# Design review: a minibinder for a bacterial DUF6917 domain-containing protein

Target, a DUF6917 domain-containing protein: MSDPYAKGMLRVHPYAKKKDVVGELVAILEGKLENRGLQLIKPISRALAEDEIHEIIVTDETDAGPGKQVNRIAYLAFFEVKGGGVIVAGDPVFLKGKLLGHIAGFDETHMPNHINIVIKSEERQSGVSIGAEIGQQLLIKSPD

Starting binder, 71 residues: GFNINPEGLYEKVKERIKEIKNPKLRRSVEAFLKALGGDDEEFAIKLESFANSLPPEKKEELKRFLEEVQQ

Co-folded model of the target and the binder:
């Protein structure tokens, strides 16, 4: 019952760490909506493959998460996957090394064509508002 | 402003995409064709959103292209 290994393993997932997903912005977006009605799917993860194109949407709703509806959004960008992998709710998302927010969940209204990847951030800013540019690298990492 | 008629827009753009001369602009529009799959209303909304992110020269090039394909 005093097994430090068992307690350590419950708090840390060293062998479960997934590889980073790398994207490149291909279109920058402008716009905000207050009542978008995005229904995030209940599954907490999605696999992205190289060459797929997906959309990043930002919300400032603190309750946003799998299975929740999200209304307050800003459009950020479309990106092309350059290094594929699994993305998971809670993953931090970086643009040029700067933290944008954490994945809140996914909207699949536009499948099979693309996923809306919704991130939570304290500020609901569009791609234009944060100064995003075509060609910039997007990185989705495992949480620390 | 930048006025886009969504009716039939996806297919009209798809047929004439190679007429966009700026390579980066063409790549972005190609990404929209791939990502939005024939949904004219969403395609028009996202093209307008994208157009509002562009510097004036590229915005004007896109505007001229869209006017031409919608004739």

The site lies mostly on the target's strands, where V26, A27, L29, I53, Y75 and F78 form a largely hydrophobic surface. Around it are the target's acidic E24, E55 and E80, exposed backbone at V26, I28 and E30, and loop residues H110, N113 and H114.

The binder meets this surface with helices 2 and 3. Its A31, F32 and A35 lie against the hydrophobic residues, R27 and K46 form salt bridges, and S28, S49 and S53 hydrogen-bond to the target's backbone. All structures and binding effects described here come from computation, not experiment. Each variant is built on and compared with the template, meaning the best design up to that point.

## The strand surface and its exposed backbone

If K34->M + F50->I is applied to the binder, binding is predicted to go down sharply. On helix 2, M34 still touches target I53 but gives up lysine's hydrogen bond to the backbone of target D51. On helix 3, I50 keeps the contact with target A27, while neighbouring S49 loses its backbone-to-backbone hydrogen bond with target E30. Helix 3 may be seated less well, though neither mutation can be singled out.

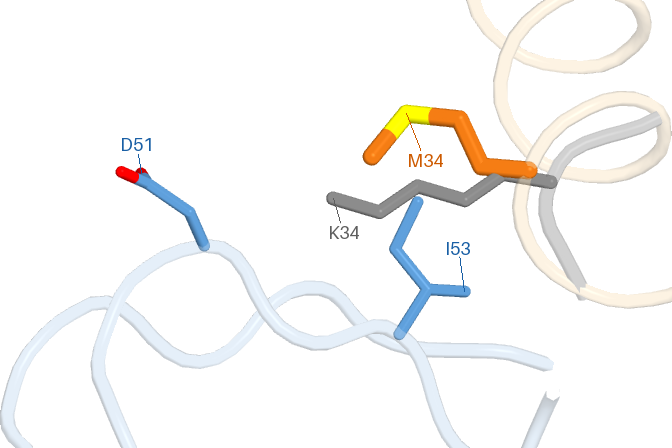
Binder K34->M beside target D51 and I53, with the old side chain gray, the new one orange and target residues blue. Dashes in these pictures mark polar contacts in a single prediction; some don't hold up in repeat predictions, and the text doesn't count them.

Following E42->L + F50->N, predicted binding to the target is greatly reduced. Binder L42 stays against target H110 and removes a negative charge near target E55, which would ordinarily be favorable. Binder N50 gains a hydrogen bond to the backbone of target I28, but binder S53 loses its own, and the backbone pairing with target E30 breaks. A polar amide may be a poor substitute for phenylalanine beside target A27.

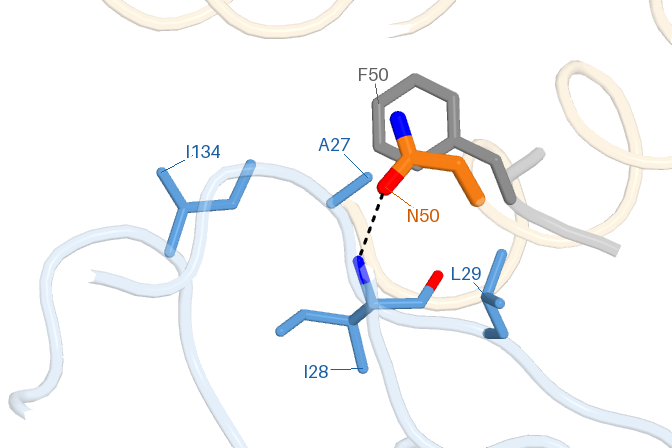
Binder F50->N with target A27, I28, L29 and I134.

Adding A31->I + F32->W to the binder should make binding much weaker. In the template, A31 fits against target V26 and I53, and F32 covers target A27, L29 and F78. The variant cannot be placed reliably on the target, so its contacts are unknown. Enlarging adjacent residues at the centre of the interface plausibly overfills the space under helix 2.

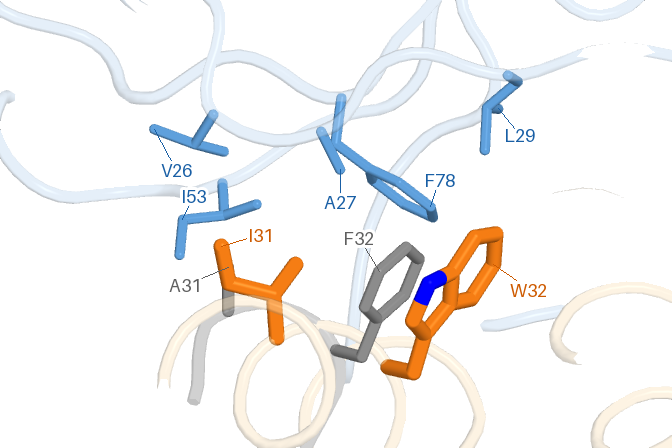
Binder A31->I + F32->W with target V26, A27, L29, I53 and F78.

Consider K34->A + G37->S, which is expected to worsen binding considerably. Binder A34 leaves target D51 and I53 and only grazes target N113, to which the binder's loop residue S37 now makes a backbone hydrogen bond. Farther away, binder K46 comes off target L29 and F78, and binder S49 loses its backbone pairing with target E30. The cost may come from this wider loosening.

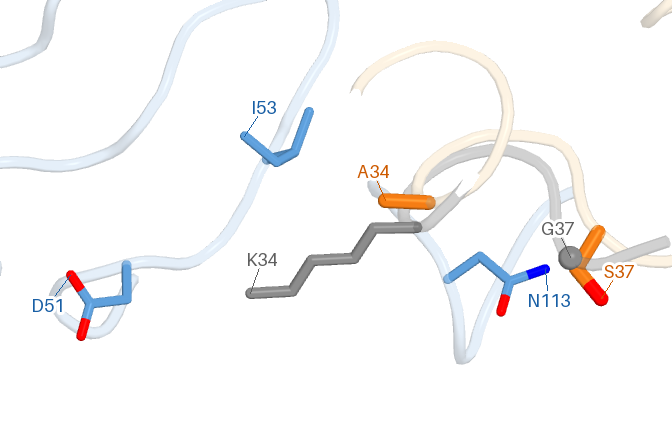
Binder K34->A + G37->S with target D51, I53 and N113.

Following R27->K + S53->V, the modelled complex is far less stable. Binder K27 keeps the positive charge but loses the salt bridges to target E24 and E80, while remaining near the like-charged target K82. Arginine's broad guanidinium group probably spans these carboxylates better. Binder V53 exchanges target I28 for target E30 and V128, and the backbone pairing at binder S49 is lost again, so either mutation could contribute.

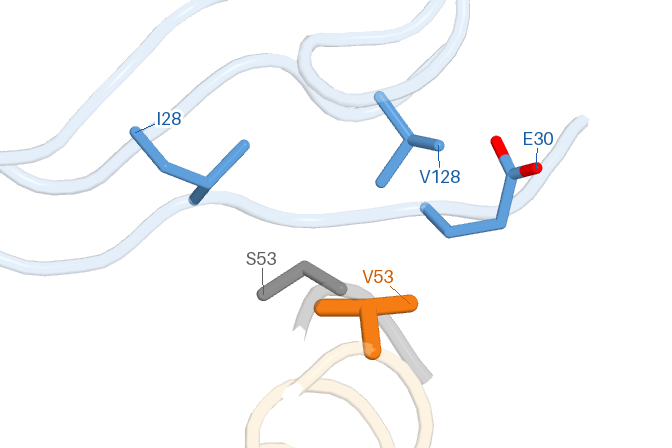
Binder S53->V with target I28, E30 and V128.

If F50->L + S53->A is applied to the binder, computed binding goes up. Binder L50 only brushes target A27, I28 and L29, and binder A53 trades the hydrogen bond to target I28 for nonpolar contact with target L29. Further gains appear on helix 2, where K24, S28 and L36 reach target I134, A27 and F78, respectively. Smaller side chains on helix 3 may let the neighbouring helix settle closer. Both mutations enter the template.

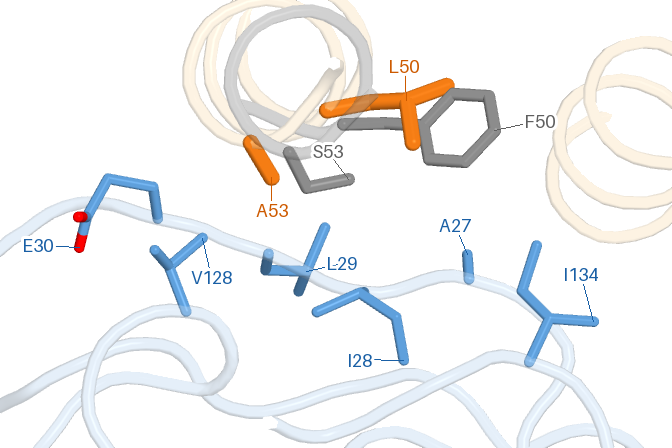
Binder F50->L + S53->A with target A27, I28, L29, E30, V128 and I134.

## The hydrophobic centre and its charged flanks

Following F32->Y + L50->S, binding is predicted to be strongly reduced. Binder Y32 retains target A27 and F78 but loses target L29, while binder S50 makes the same glancing contacts as leucine. Binder K24 and S28 lose their packing against target I134 and A27, and the backbone pairing with target E30 disappears. Both mutations bring hydroxyl groups into nonpolar surroundings, where shedding water is likely to be costly.

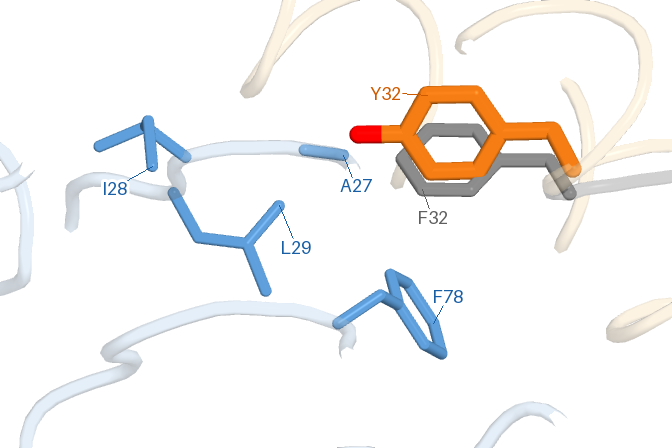
Binder F32->Y with target A27, I28, L29 and F78.

Adding A35->V + A53->S should make binding weaker. Binder V35 keeps alanine's contacts with target I53, F78 and H114, and binder S53 restores the hydrogen bond to the backbone of target I28. However, binder K34 no longer lies against target I53, and binder L36 loses target F78 and N113. Losses on both sides of position 35 suggest that the branched valine props up this turn of helix 2.

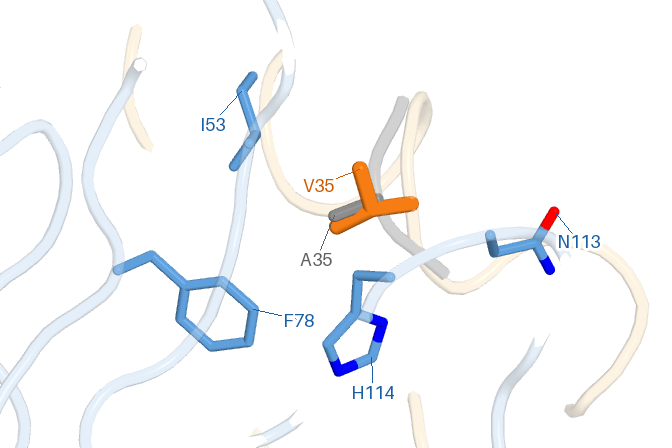
Binder A35->V with target I53, F78, N113 and H114.

Consider K24->W + A31->Q, which is predicted to worsen binding severely. The template's K24 rests against target I134, and its A31 against target V26 and I53. No dependable arrangement of the complex emerges for the variant. Crowding at position 31 would fit both this result and the earlier isoleucine variant, but the tryptophan could also be responsible.

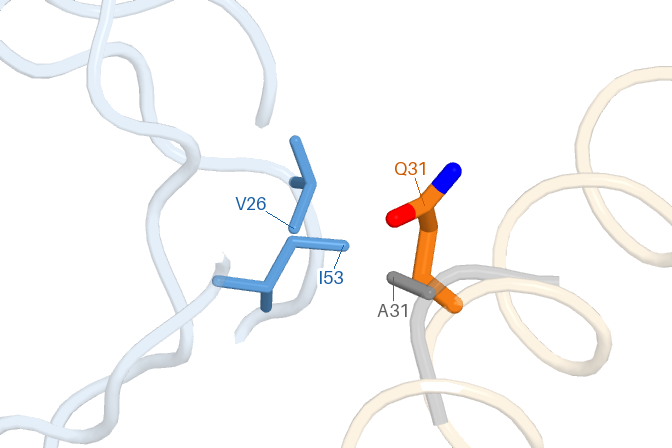
Binder A31->Q with target V26 and I53.

Following K34->Y + K46->Y, the complex is computed to be much less stable. Binder Y34 lies against target E52 and I53, without the hydrogen bond to target D51. Binder Y46 swaps target Y75 for L29 and replaces the salt bridge to target E55 with a hydrogen bond. Binder A35 also loses target I53, and binder L36 loses target F78 and N113. The missing charge pair and the bulk of the rings are both plausible causes.

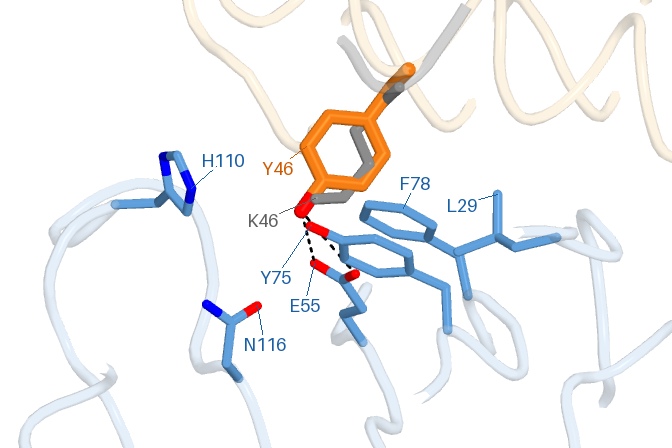
Binder K46->Y with target L29, E55, Y75, F78 and H110.

If R27->N + A31->L is applied, binding is expected to fall steeply. Binder N27 has no lasting contact with the target, so the salt bridges to target E24 and E80 are gone. Binder L31 extends to target F78, but binder S28 loses its hydrogen bond to target V26 and binder K24 leaves target I134. This end of helix 2 appears to lift away, and gains elsewhere, including a salt bridge from binder E42 to target R36, do not compensate.

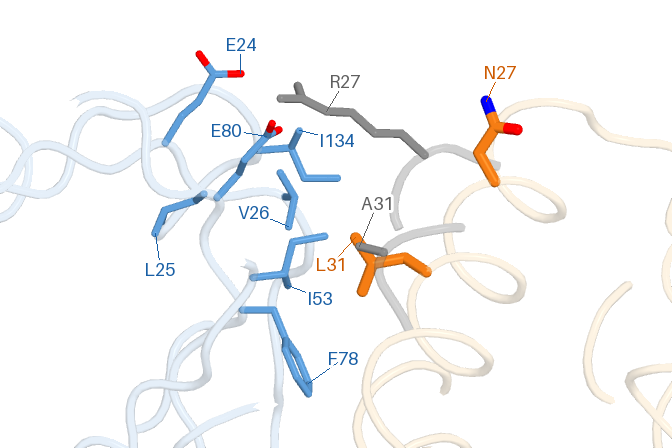
Binder R27->N + A31->L with target E24, V26, I53, F78, E80 and I134.

Following S28->V + A35->L, modelled binding is greatly reduced. Binder V28 has no hydroxyl to offer the backbone of target V26 and makes no consistent contact. Binder L35 keeps the same target partners as alanine, so its extra size brings no new ones. Binder R27 loses its salt bridge to target E24, and binder K24 loses target I134, again suggesting a displaced helix 2.

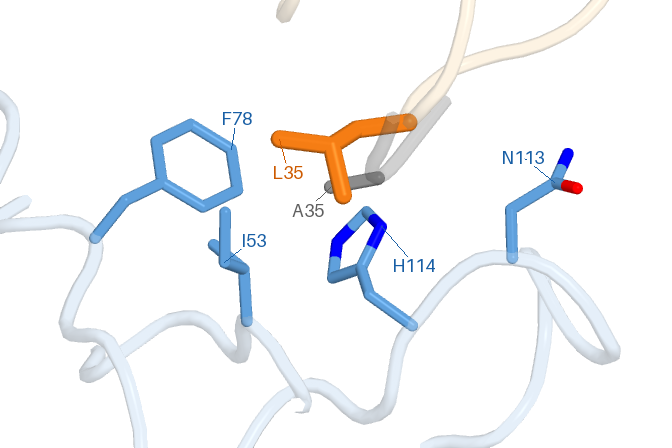
Binder A35->L with target I53, F78, N113 and H114.

## The rim at target H110 and N113

Adding G37->L + D39->L should leave binding about the same. Both positions lie in the binder loop between helices 2 and 3, which only skims the target. Binder L37 now makes a backbone hydrogen bond to target N113, and binder L39 rests against target H110 and N113. Binder L36 gains target H114 but loses target F78 and N113, so the changes may cancel out. The template is unchanged.

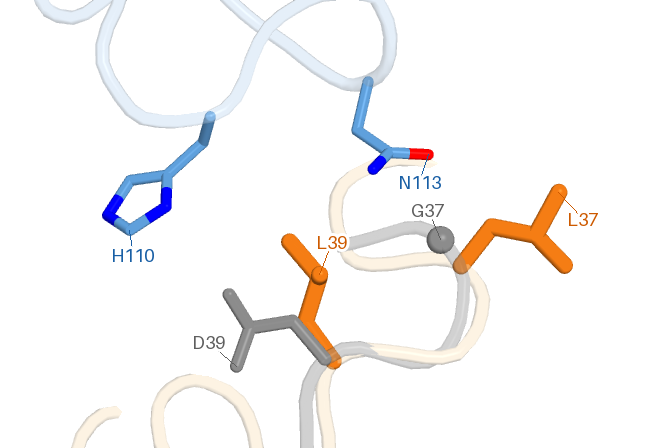
Binder G37->L + D39->L with target H110 and N113.

Consider K34->N + G37->T, which leaves predicted binding essentially alone. Binder N34 stays against target I53 without bonding to target D51, and the backbone hydrogen bond to target N113 passes from binder L36 to T37. The bond to target D51 therefore looks dispensable in this template, and its loss alone is a doubtful explanation for the earlier results at position 34. Neither mutation is kept.

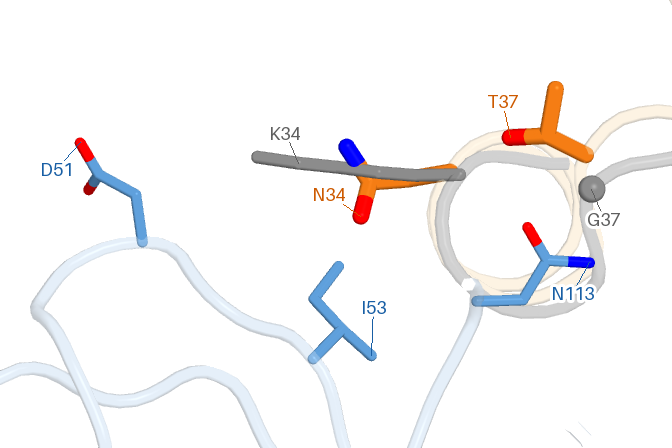
Binder K34->N + G37->T with target D51, I53 and N113.

## The patch around target L29 and Y75

Following N52->K + A53->L, the predicted complex is less stable. Binder K52 loses asparagine's contact with target E30, while binder L53 reaches target L29 and Y75 and pairs with the backbone of target E30. The binder shifts on the target, and its R27 loses the salt bridges to target E24 and E80. The larger residue at 53 may gain its local contacts at the expense of helix 2.

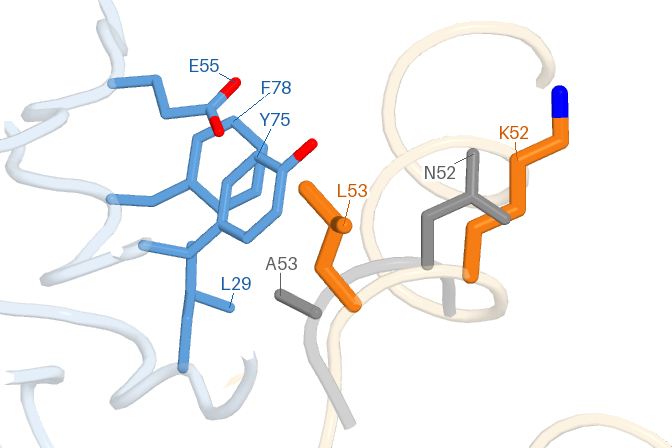
Binder N52->K + A53->L with target L29, E55, Y75 and F78, the old binder superimposed on the new pose.

If L36->F + S49->L is applied to the binder, binding is predicted to go up. Binder F36 keeps target F78 and adds target H114, though the backbone hydrogen bond to target N113 goes. Binder L49 gives up serine's side-chain hydrogen bond but preserves the backbone pairing with target E30, and now covers target L29 and Y75. Binder E42 and N52 gain hydrogen bonds to target H110 and the E30 backbone, respectively. Fuller hydrophobic coverage probably explains the gain, although the share of each mutation is unknown. Both enter the template.

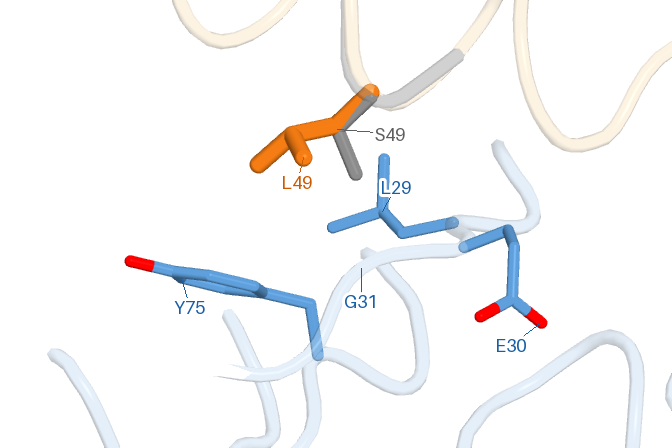
Binder S49->L with target L29, E30, G31 and Y75.

Following R27->W + A53->W, computed binding is reduced. Binder W27 leans on target I134 and cannot form the salt bridges to target E24 and E80. Binder W53 spreads over target L29, G31, L33 and Y75. The binder changes position, its A31 losing target I53 and its F32 losing target A27. The added aromatic contact apparently does not repay the lost charge pairing and central fit, and the template stands.

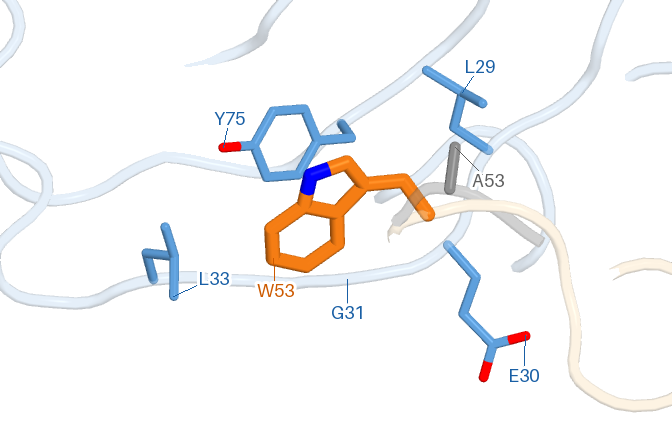
Binder A53->W with target L29, E30, G31, L33 and Y75, the old binder superimposed on the new pose.

## The interface as a whole

The best design carries L36->F + S49->L + F50->L + S53->A. It is predicted to bind far better than the starting binder, and its interface is modelled with confidence.

Final binder: GFNINPEGLYEKVKERIKEIKNPKLRRSVEAFLKAFGGDDEEFAIKLELLANALPPEKKEELKRFLEEVQQ

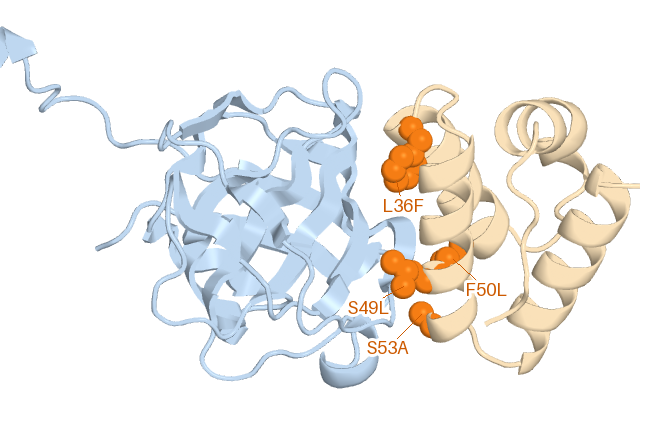
The final complex, with the target pale blue, the binder pale orange and side chains that differ from the start as orange spheres.

Because the mutations all come in pairs, preferences at single positions are inferences. On binder helix 2, the predictions favor alanine at 31 and 35, close against target I53 and its neighbours, with phenylalanine at 32 and 36 around target F78. On helix 3, they favor leucine at 49 over target L29 and Y75, together with leucine at 50 and a small, nonpolar alanine at 53.

The favored polar anchors are binder R27 for target E24 and E80, binder K46 for target E55, binder S28 for the backbone of target V26, and the backbone pairing of binder 49 with target E30. Binder positions 34, 37 and 39 accept some substitutions, with no predicted gain. The predictions argue against enlarging binder 31 or 35, adding polar groups at 32 or 50, replacing the arginine at 27, and placing bulky residues at 53, where extra contact comes with a shift of the whole binder.